# Design review: a minibinder against a Cytophagales DUF2383 domain-containing protein

Target sequence: MATITGETARAYNDLVEINETAAKGYQEAAEGVTSPDLKSKLSELSQQRAQFASELNQHARQYGINPANETTVEGVVADAAAAVHRGWINIKSAITGQDDSAILGECETGDATALKSYETALQSQELPVEARNVIQKQHGEILSAKNWITQQKGTR

Starting binder sequence: MSVEEVLRALRELLERVVREGLAPEEAEEEAVDAYYALRDRMNTLEEYEEYKALKDKLSPYFDNESFFELLVEILRRRVEARRAQ

The predicted pose of the binder on its target:
């Protein structure tokens, strides 16, 4: 079983954090939107992202991934995670405005940023096939969700 | 910034929030910056407990308390993992 360290371990652990943040963000969005069909779908997406974080964490032990094995170089990877958190933390402002389209816009931005982080992780040659397959599947599901949000934003 | 410098900045933020009544968005932005400065540097449970105490005092002045509760939990897990090495 391959041990993953350095920048790849950092990128992998960032995906866990990104999904936990997205699960919280989608929960807030579901509570804030006025449309019942949006509430239902955004709540489903919250559960999906919590499941994604759980899947990645469950496999972390198999790959020897933990924060102690990450690169300590400040910069690029930390900035990506920060951008995702800052995007989601703005959701409360959109909810206060009572504008479903604005709330969807914050969700769309959060997913776009998450997809970039997934794509960065997928560039690593160190990922075992199983880890790569999980990340690729989650990437596809996030992209599908983002596209659905874009369509909904366009009809509101 | 060192862990001590970030914790001092958080103590100063708390004083400003109480004295000046900063908008929640301003206080939260500084608190997020502090989290990311600590995420990669904090290695001891003692440092974590100081951070958590400051966050708990700041929390009533935030609109997004639940997000900061998540960040506190993530930091705890990271510190515990580093300490186990």
């Amino acid at each position: 079983m391959a041990t993953i360290t350095g920048e790849t371990a950092r990128a992998y652990n960032d995906l866990v954090e990104i999904n936990e943040t997205a699960a919280k963000g989608y929960q807030e969005a579901a509570e804030g939107v006025t449309s019942p069909d949006l509430k239902s779908k955004l709540s489903e997406l919250s559960q999906q992202r919590a499941q994604f974080a759980s899947e990645l964490n469950q496999h972390a032990r198999q790959y020897g991934i933990n924060p102690a094995n990450e690169t300590t170089v400040e910069g690029v990877v930390a900035d990506a995670a920060a951008a995702v958190h800052r995007g989601w933390i703005n959701i409360k402002s959109a909810i206060t405005g009572q504008d479903d389209s604005a709330i969807l816009g914050e969700c769309e931005t959060g997913d776009a940023t998450a997809l970039k982080s997934y794509e960065t992780a997928l560039q690593s040659q160190e990922l075992p096939v199983e880890a790569r397959n999980v990340i690729q599947k989650q990437h596809g599901e996030i992209l599908s969700a983002k596209n659905w949000i874009t369509q909904q934003k366009g009809t509101r | 910034m060192s862990v001590e410098e970030v914790l001092r900045a958080l103590r100063e933020l708390l004083e400003r929030v109480v004295r000046e009544g900063l908008a929640p968005e301003e206080a939260e932005e500084e608190a997020v910056d502090a989290y990311y400065a600590l995420r990669d540097r904090m290695n001891t449970l003692e440092e974590y407990e100081e951070y958590k105490a400051l966050k708990d005092k700041l929390s009533p002045y935030f609109d997004n308390e639940s997000f900061f509760e998540l960040l506190v939990e993530i930091l705890r897990r990271r510190v515990e993992a580093r300490r186990a090495q």

## The site

The 85-residue minibinder met a mostly helical surface of the target, chiefly through its own helices 2 and 4. One side of the site was charged, with target R10, D14, E17, E20 and E70 facing binder R39, D40, R77 and R78. On the other, binder F67 lay against target T21, K24, G25, W88 and I91, while binder Y36, L71 and F68 covered target A81, A82, H85 and I89.

All structures and outcomes here were computed predictions, and none was measured in a laboratory. Each round was built on and compared with the best design so far, called the reference, which at first was the starting binder.

## The acidic stretch from target D14 to E20

Round 1, R39K, was predicted to leave binding about the same. In helix 2, binder R39 formed salt bridges with target D14 and E17 while sitting near the like charge of target R10. Lysine preserved that arrangement and also paired with target D79, which binder Y36 now touched. Either positive side chain seemed to serve, and the change was not kept.

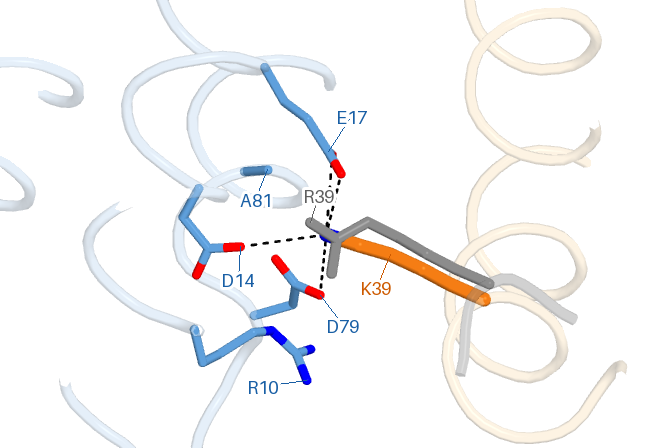
R39K beside target R10, D14, E17 and D79, with the old side chain in gray, the new one in orange and target residues in blue. The close-ups each come from a single predicted structure, whose polar contacts are dashed; the text counts only contacts that most of the models share.

In round 2, L70Y was expected to reduce affinity sharply. Binder L70, in helix 4, had rested against target E20 and T21. The larger tyrosine may not have fitted there, but the variant could not be placed reliably on the target, so crowding remained an inference.

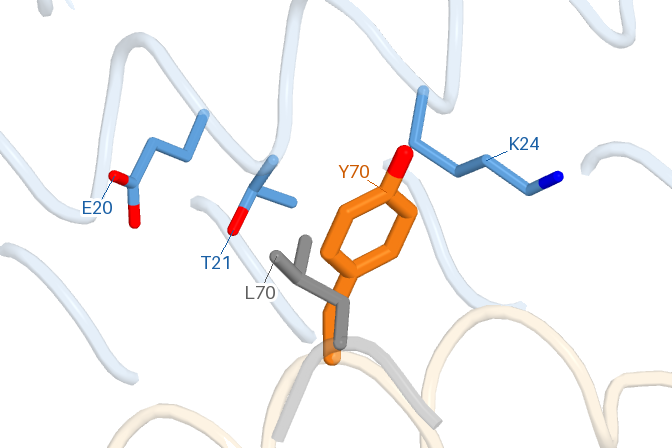
L70Y with target E20, T21 and K24.

R77A, in round 3, was predicted to weaken binding greatly. The arginine in binder helix 4 had formed a salt bridge with target E20, whereas alanine made no lasting contact. Among other shifts, binder Y36 lost its hydrogen bond to target H85 and binder R39 gained a salt bridge with target D79. The missing charge pair with target E20 was the simplest explanation.

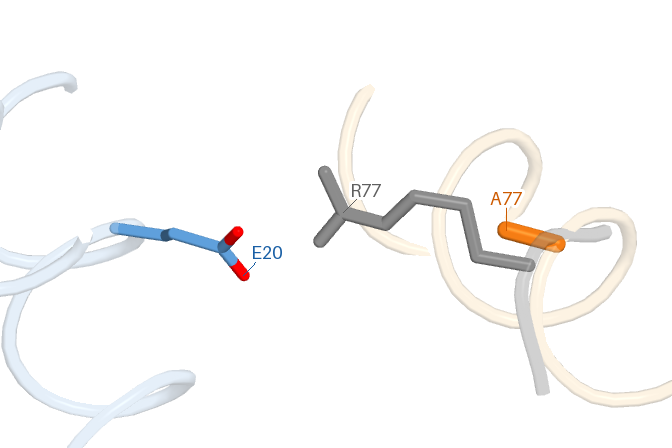
R77A opposite target E20.

## The loop after binder helix 2 and the surface around target H85

Round 4 tried R41W, which was expected to hurt binding badly. Binder R41, a loop residue, had no consistent partner on the target, yet the tryptophan variant had no dependable bound arrangement. The contacts did not explain this result.

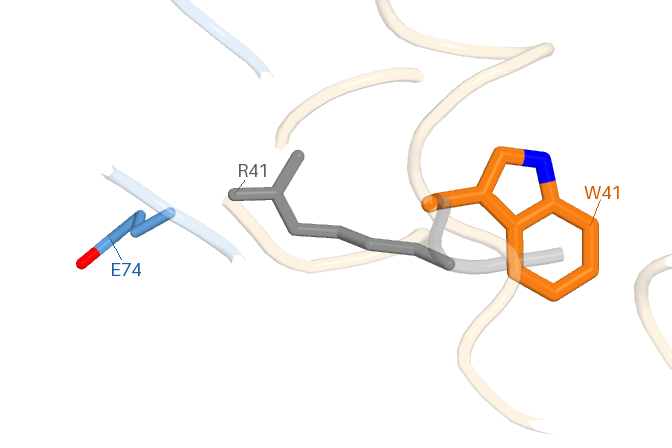
R41W near target E74.

With L71I in round 5, predicted affinity was essentially unchanged, and leucine stayed. Both side chains packed from binder helix 4 against target H85. That histidine gained contact with binder F67 and lost its hydrogen bond to binder Y36. The position appeared to accept a differently branched hydrophobic residue of the same size.

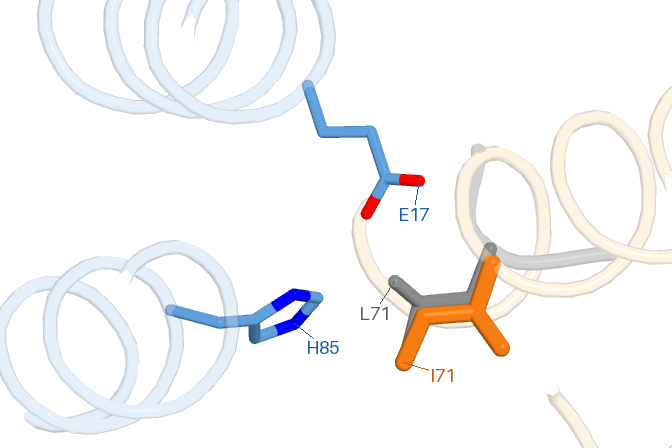
L71I with target E17 and H85.

Round 6 combined V32A/R41Y and was predicted to weaken binding severely. Binder V32, in helix 2, had leaned on target R86, while binder R41 had no regular contact, and the variant yielded no trustworthy complex. Alanine may have removed useful packing, or an aromatic residue at position 41 may have been unsuitable, as round 4 suggested. The two effects could not be separated.

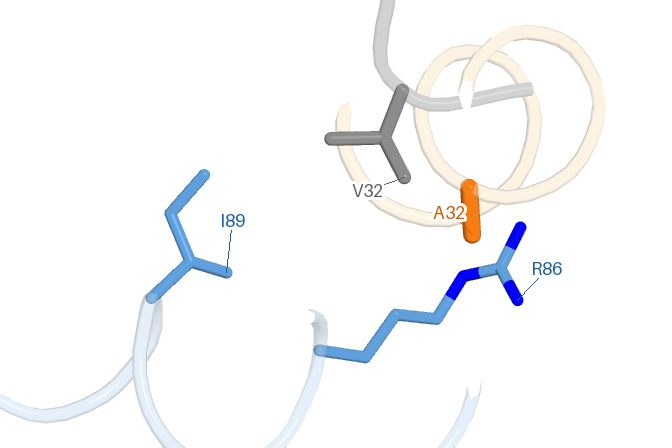
V32A beside target R86 and I89, with the variant laid onto the earlier design's pose.

## Binder helix 4 and its neighbours

I74F, in round 7, was predicted to strengthen binding and became the reference. Binder I74 had touched target E17, and phenylalanine extended across both E17 and E20, plausibly covering the nonpolar stems of these glutamates. Binder R78 also gained a salt bridge with target D14. The improvement came even though binder Y36 lost its hold on target H85 and binder L70 no longer touched target E20.

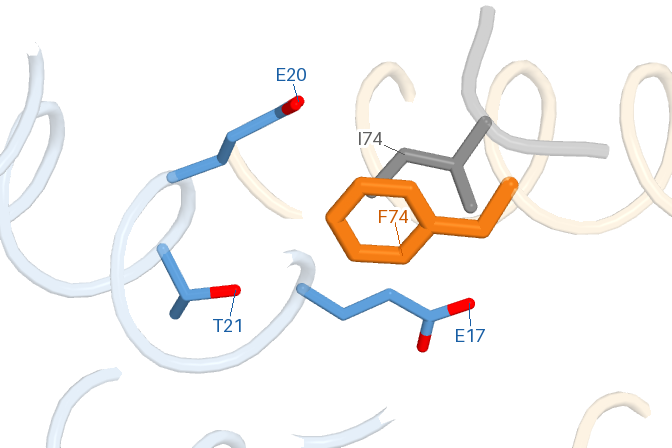
I74F against target E17, E20 and T21.

In round 8, N64D was expected to reduce affinity greatly. From the loop before helix 4, binder N64 had hydrogen-bonded to the backbone of target I89 and packed against target I89 and K92. Aspartate has nearly the same shape but is charged and lacks the amide hydrogen-bond donor. Either difference could have mattered, although the variant's placement was too uncertain to tell.

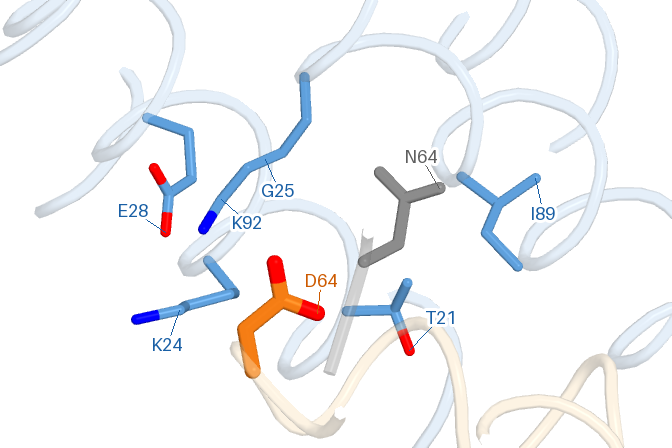
N64D near target E28, I89 and K92, with the variant superimposed on the earlier design's pose.

Round 9, R77T, was expected to hurt binding severely. No reliable complex emerged, and threonine had neither the reach nor the charge to replace the salt bridge from binder R77 to target E20. Together with R77A, this suggested that the pairing was an anchor.

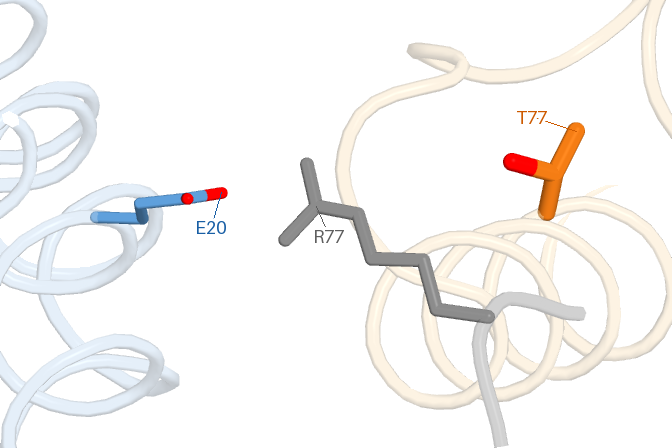
R77T and target E20, with the variant laid onto the earlier design's pose.

For R39W/F68T in round 10, the prediction was much weaker binding. In the reference, binder R39 paired with target D14, and binder F68 in helix 4 lay against target I89. The variant gave up both a positive charge and a hydrophobic ring at those contacts, and it could not be positioned with confidence. Neither change could be blamed alone.

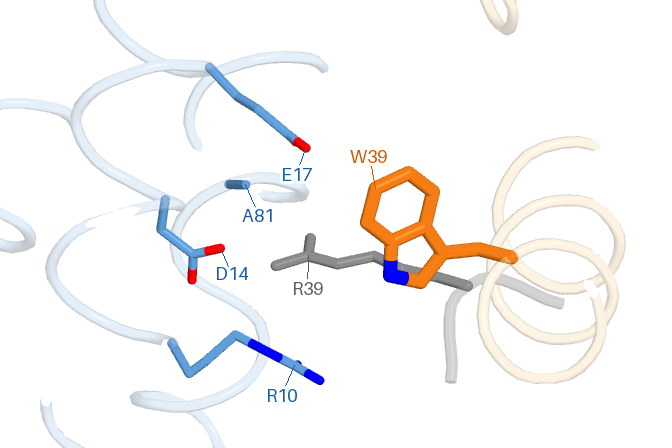
R39W among target R10, D14, E17 and A81, with the variant overlaid on the earlier design's pose.

## The rim: binder helices 2 and 3

Round 11 introduced E25K, which was expected to enhance affinity and joined I74F in the reference. The glutamate in binder helix 2 had no stable target contact, but lysine formed a hydrogen bond to target N90. Its long side chain and terminal donor probably let the binder use this polar edge of the site.

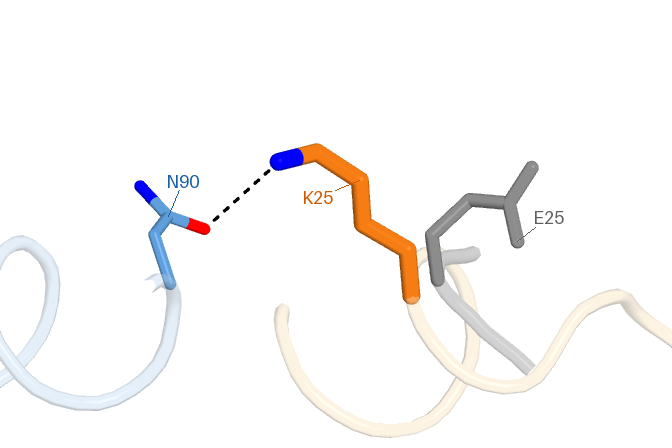
E25K beside target N90.

K55M/D56R, in round 12, was expected to help binding, and both changes were carried forward. Neither position in binder helix 3 held a steady contact with the target before or after. The contacts therefore offered no explanation, and neither change could take sole credit.

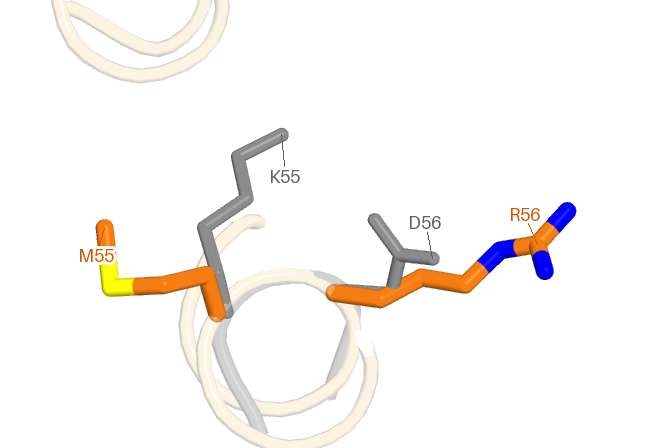
K55M/D56R on the binder, with no target residue close enough to be drawn.

## The target loop around E70

In round 13, D40W/L71T was predicted to weaken binding. Binder loop residue D40 had formed a salt bridge with target R10, touched target T72 and sat near the like charge of target E70. Tryptophan instead packed against target R10 and E70. Threonine at binder position 71 only grazed target H85, and binder F67 lost contact with target E28 and I89. New salt bridges from binder R39 and R82 to target D79 and E70, respectively, apparently did not compensate. Poorer packing along helix 4 was a plausible cause, but neither change was isolated.

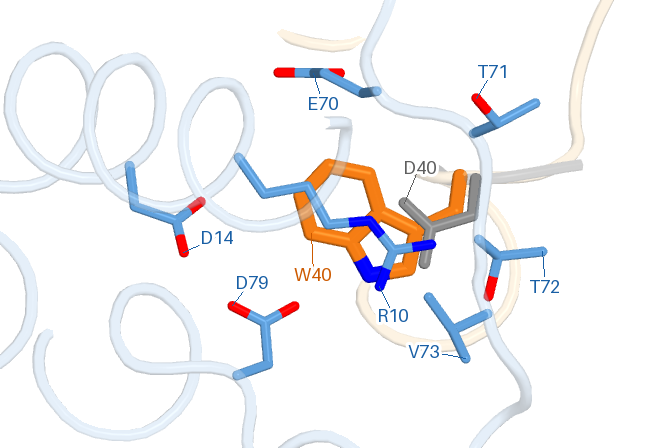
D40W with target R10, D14, E70, T72 and D79.

D40T, in round 14, was expected neither to help nor to hurt appreciably and was not adopted. Threonine merely brushed target R10, T71 and T72, so losing the attraction to target R10 may have been offset by relieving repulsion from target E70. Binder N64 also exchanged its hydrogen bond to the target I89 backbone for one to target E28, suggesting that its exact partner could vary.

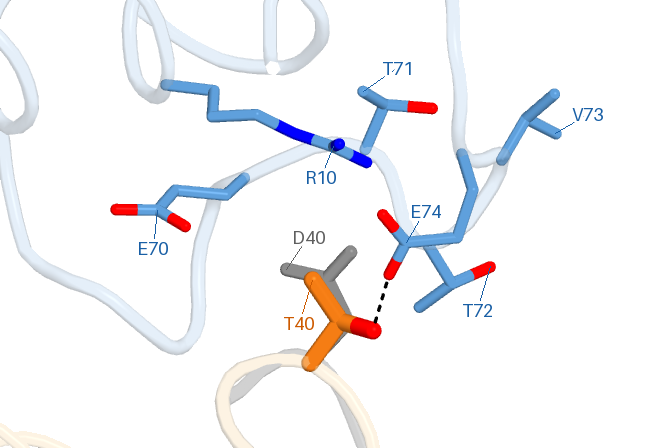
D40T beside target R10, E70, T71 and T72.

Round 15, R78M, made little difference to predicted affinity, and the reference stood. Binder R78, in helix 4, had formed salt bridges with target D14, E17 and E70 and touched target P67. Methionine kept only packing, against target P67 and E70. Binder R39 gained a salt bridge with target E70 and binder Y35 settled against target E17, which may have made up the loss.

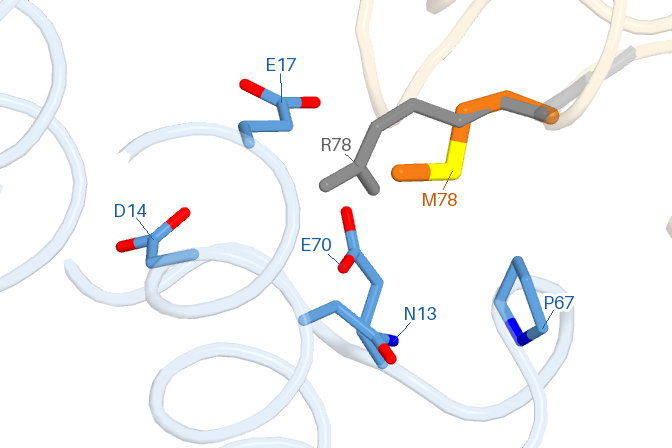
R78M with target D14, E17, P67 and E70.

## The interface as a whole

The best design came from round 12 and carried E25K/K55M/D56R/I74F. It was predicted to bind far more strongly than the starting binder, with a confidently modelled interface.

Final binder sequence: MSVEEVLRALRELLERVVREGLAPKEAEEEAVDAYYALRDRMNTLEEYEEYKALMRKLSPYFDNESFFELLVEFLRRRVEARRAQ

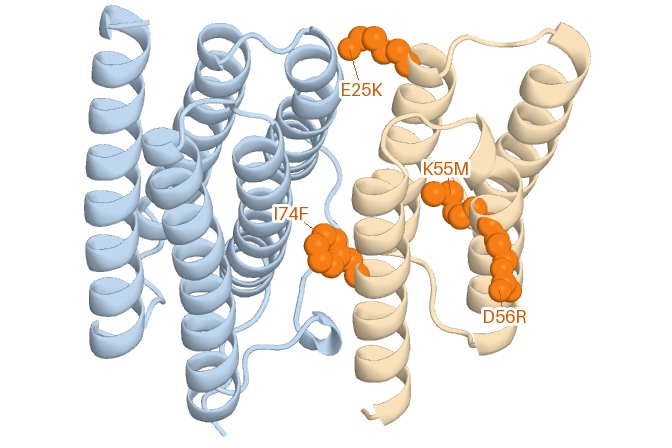
The whole final complex, with the target in pale blue, the binder in pale orange and side chains that differ from the start as orange spheres.

The predictions favored a binder with arginine at 77 opposite target E20, asparagine at 64 near target I89, phenylalanine at 74 across target E17 and E20, and lysine at 25 reaching target N90. They preferred leucine to tyrosine at binder position 70, accepted leucine or isoleucine at 71 and arginine or lysine at 39, and favored M55 with R56 for reasons the contacts did not reveal. Binder F67 and Y36 were closely packed against the target but were never varied.

Salt bridges were not equally valuable in these models, since D40T and R78M were tolerated while both replacements of binder R77 were costly. The predictions argued against short neutral residues at binder position 77, aspartate at 64, tyrosine at 70 and tryptophan at 41, and against V32A/R41Y, R39W/F68T and D40W/L71T as pairs.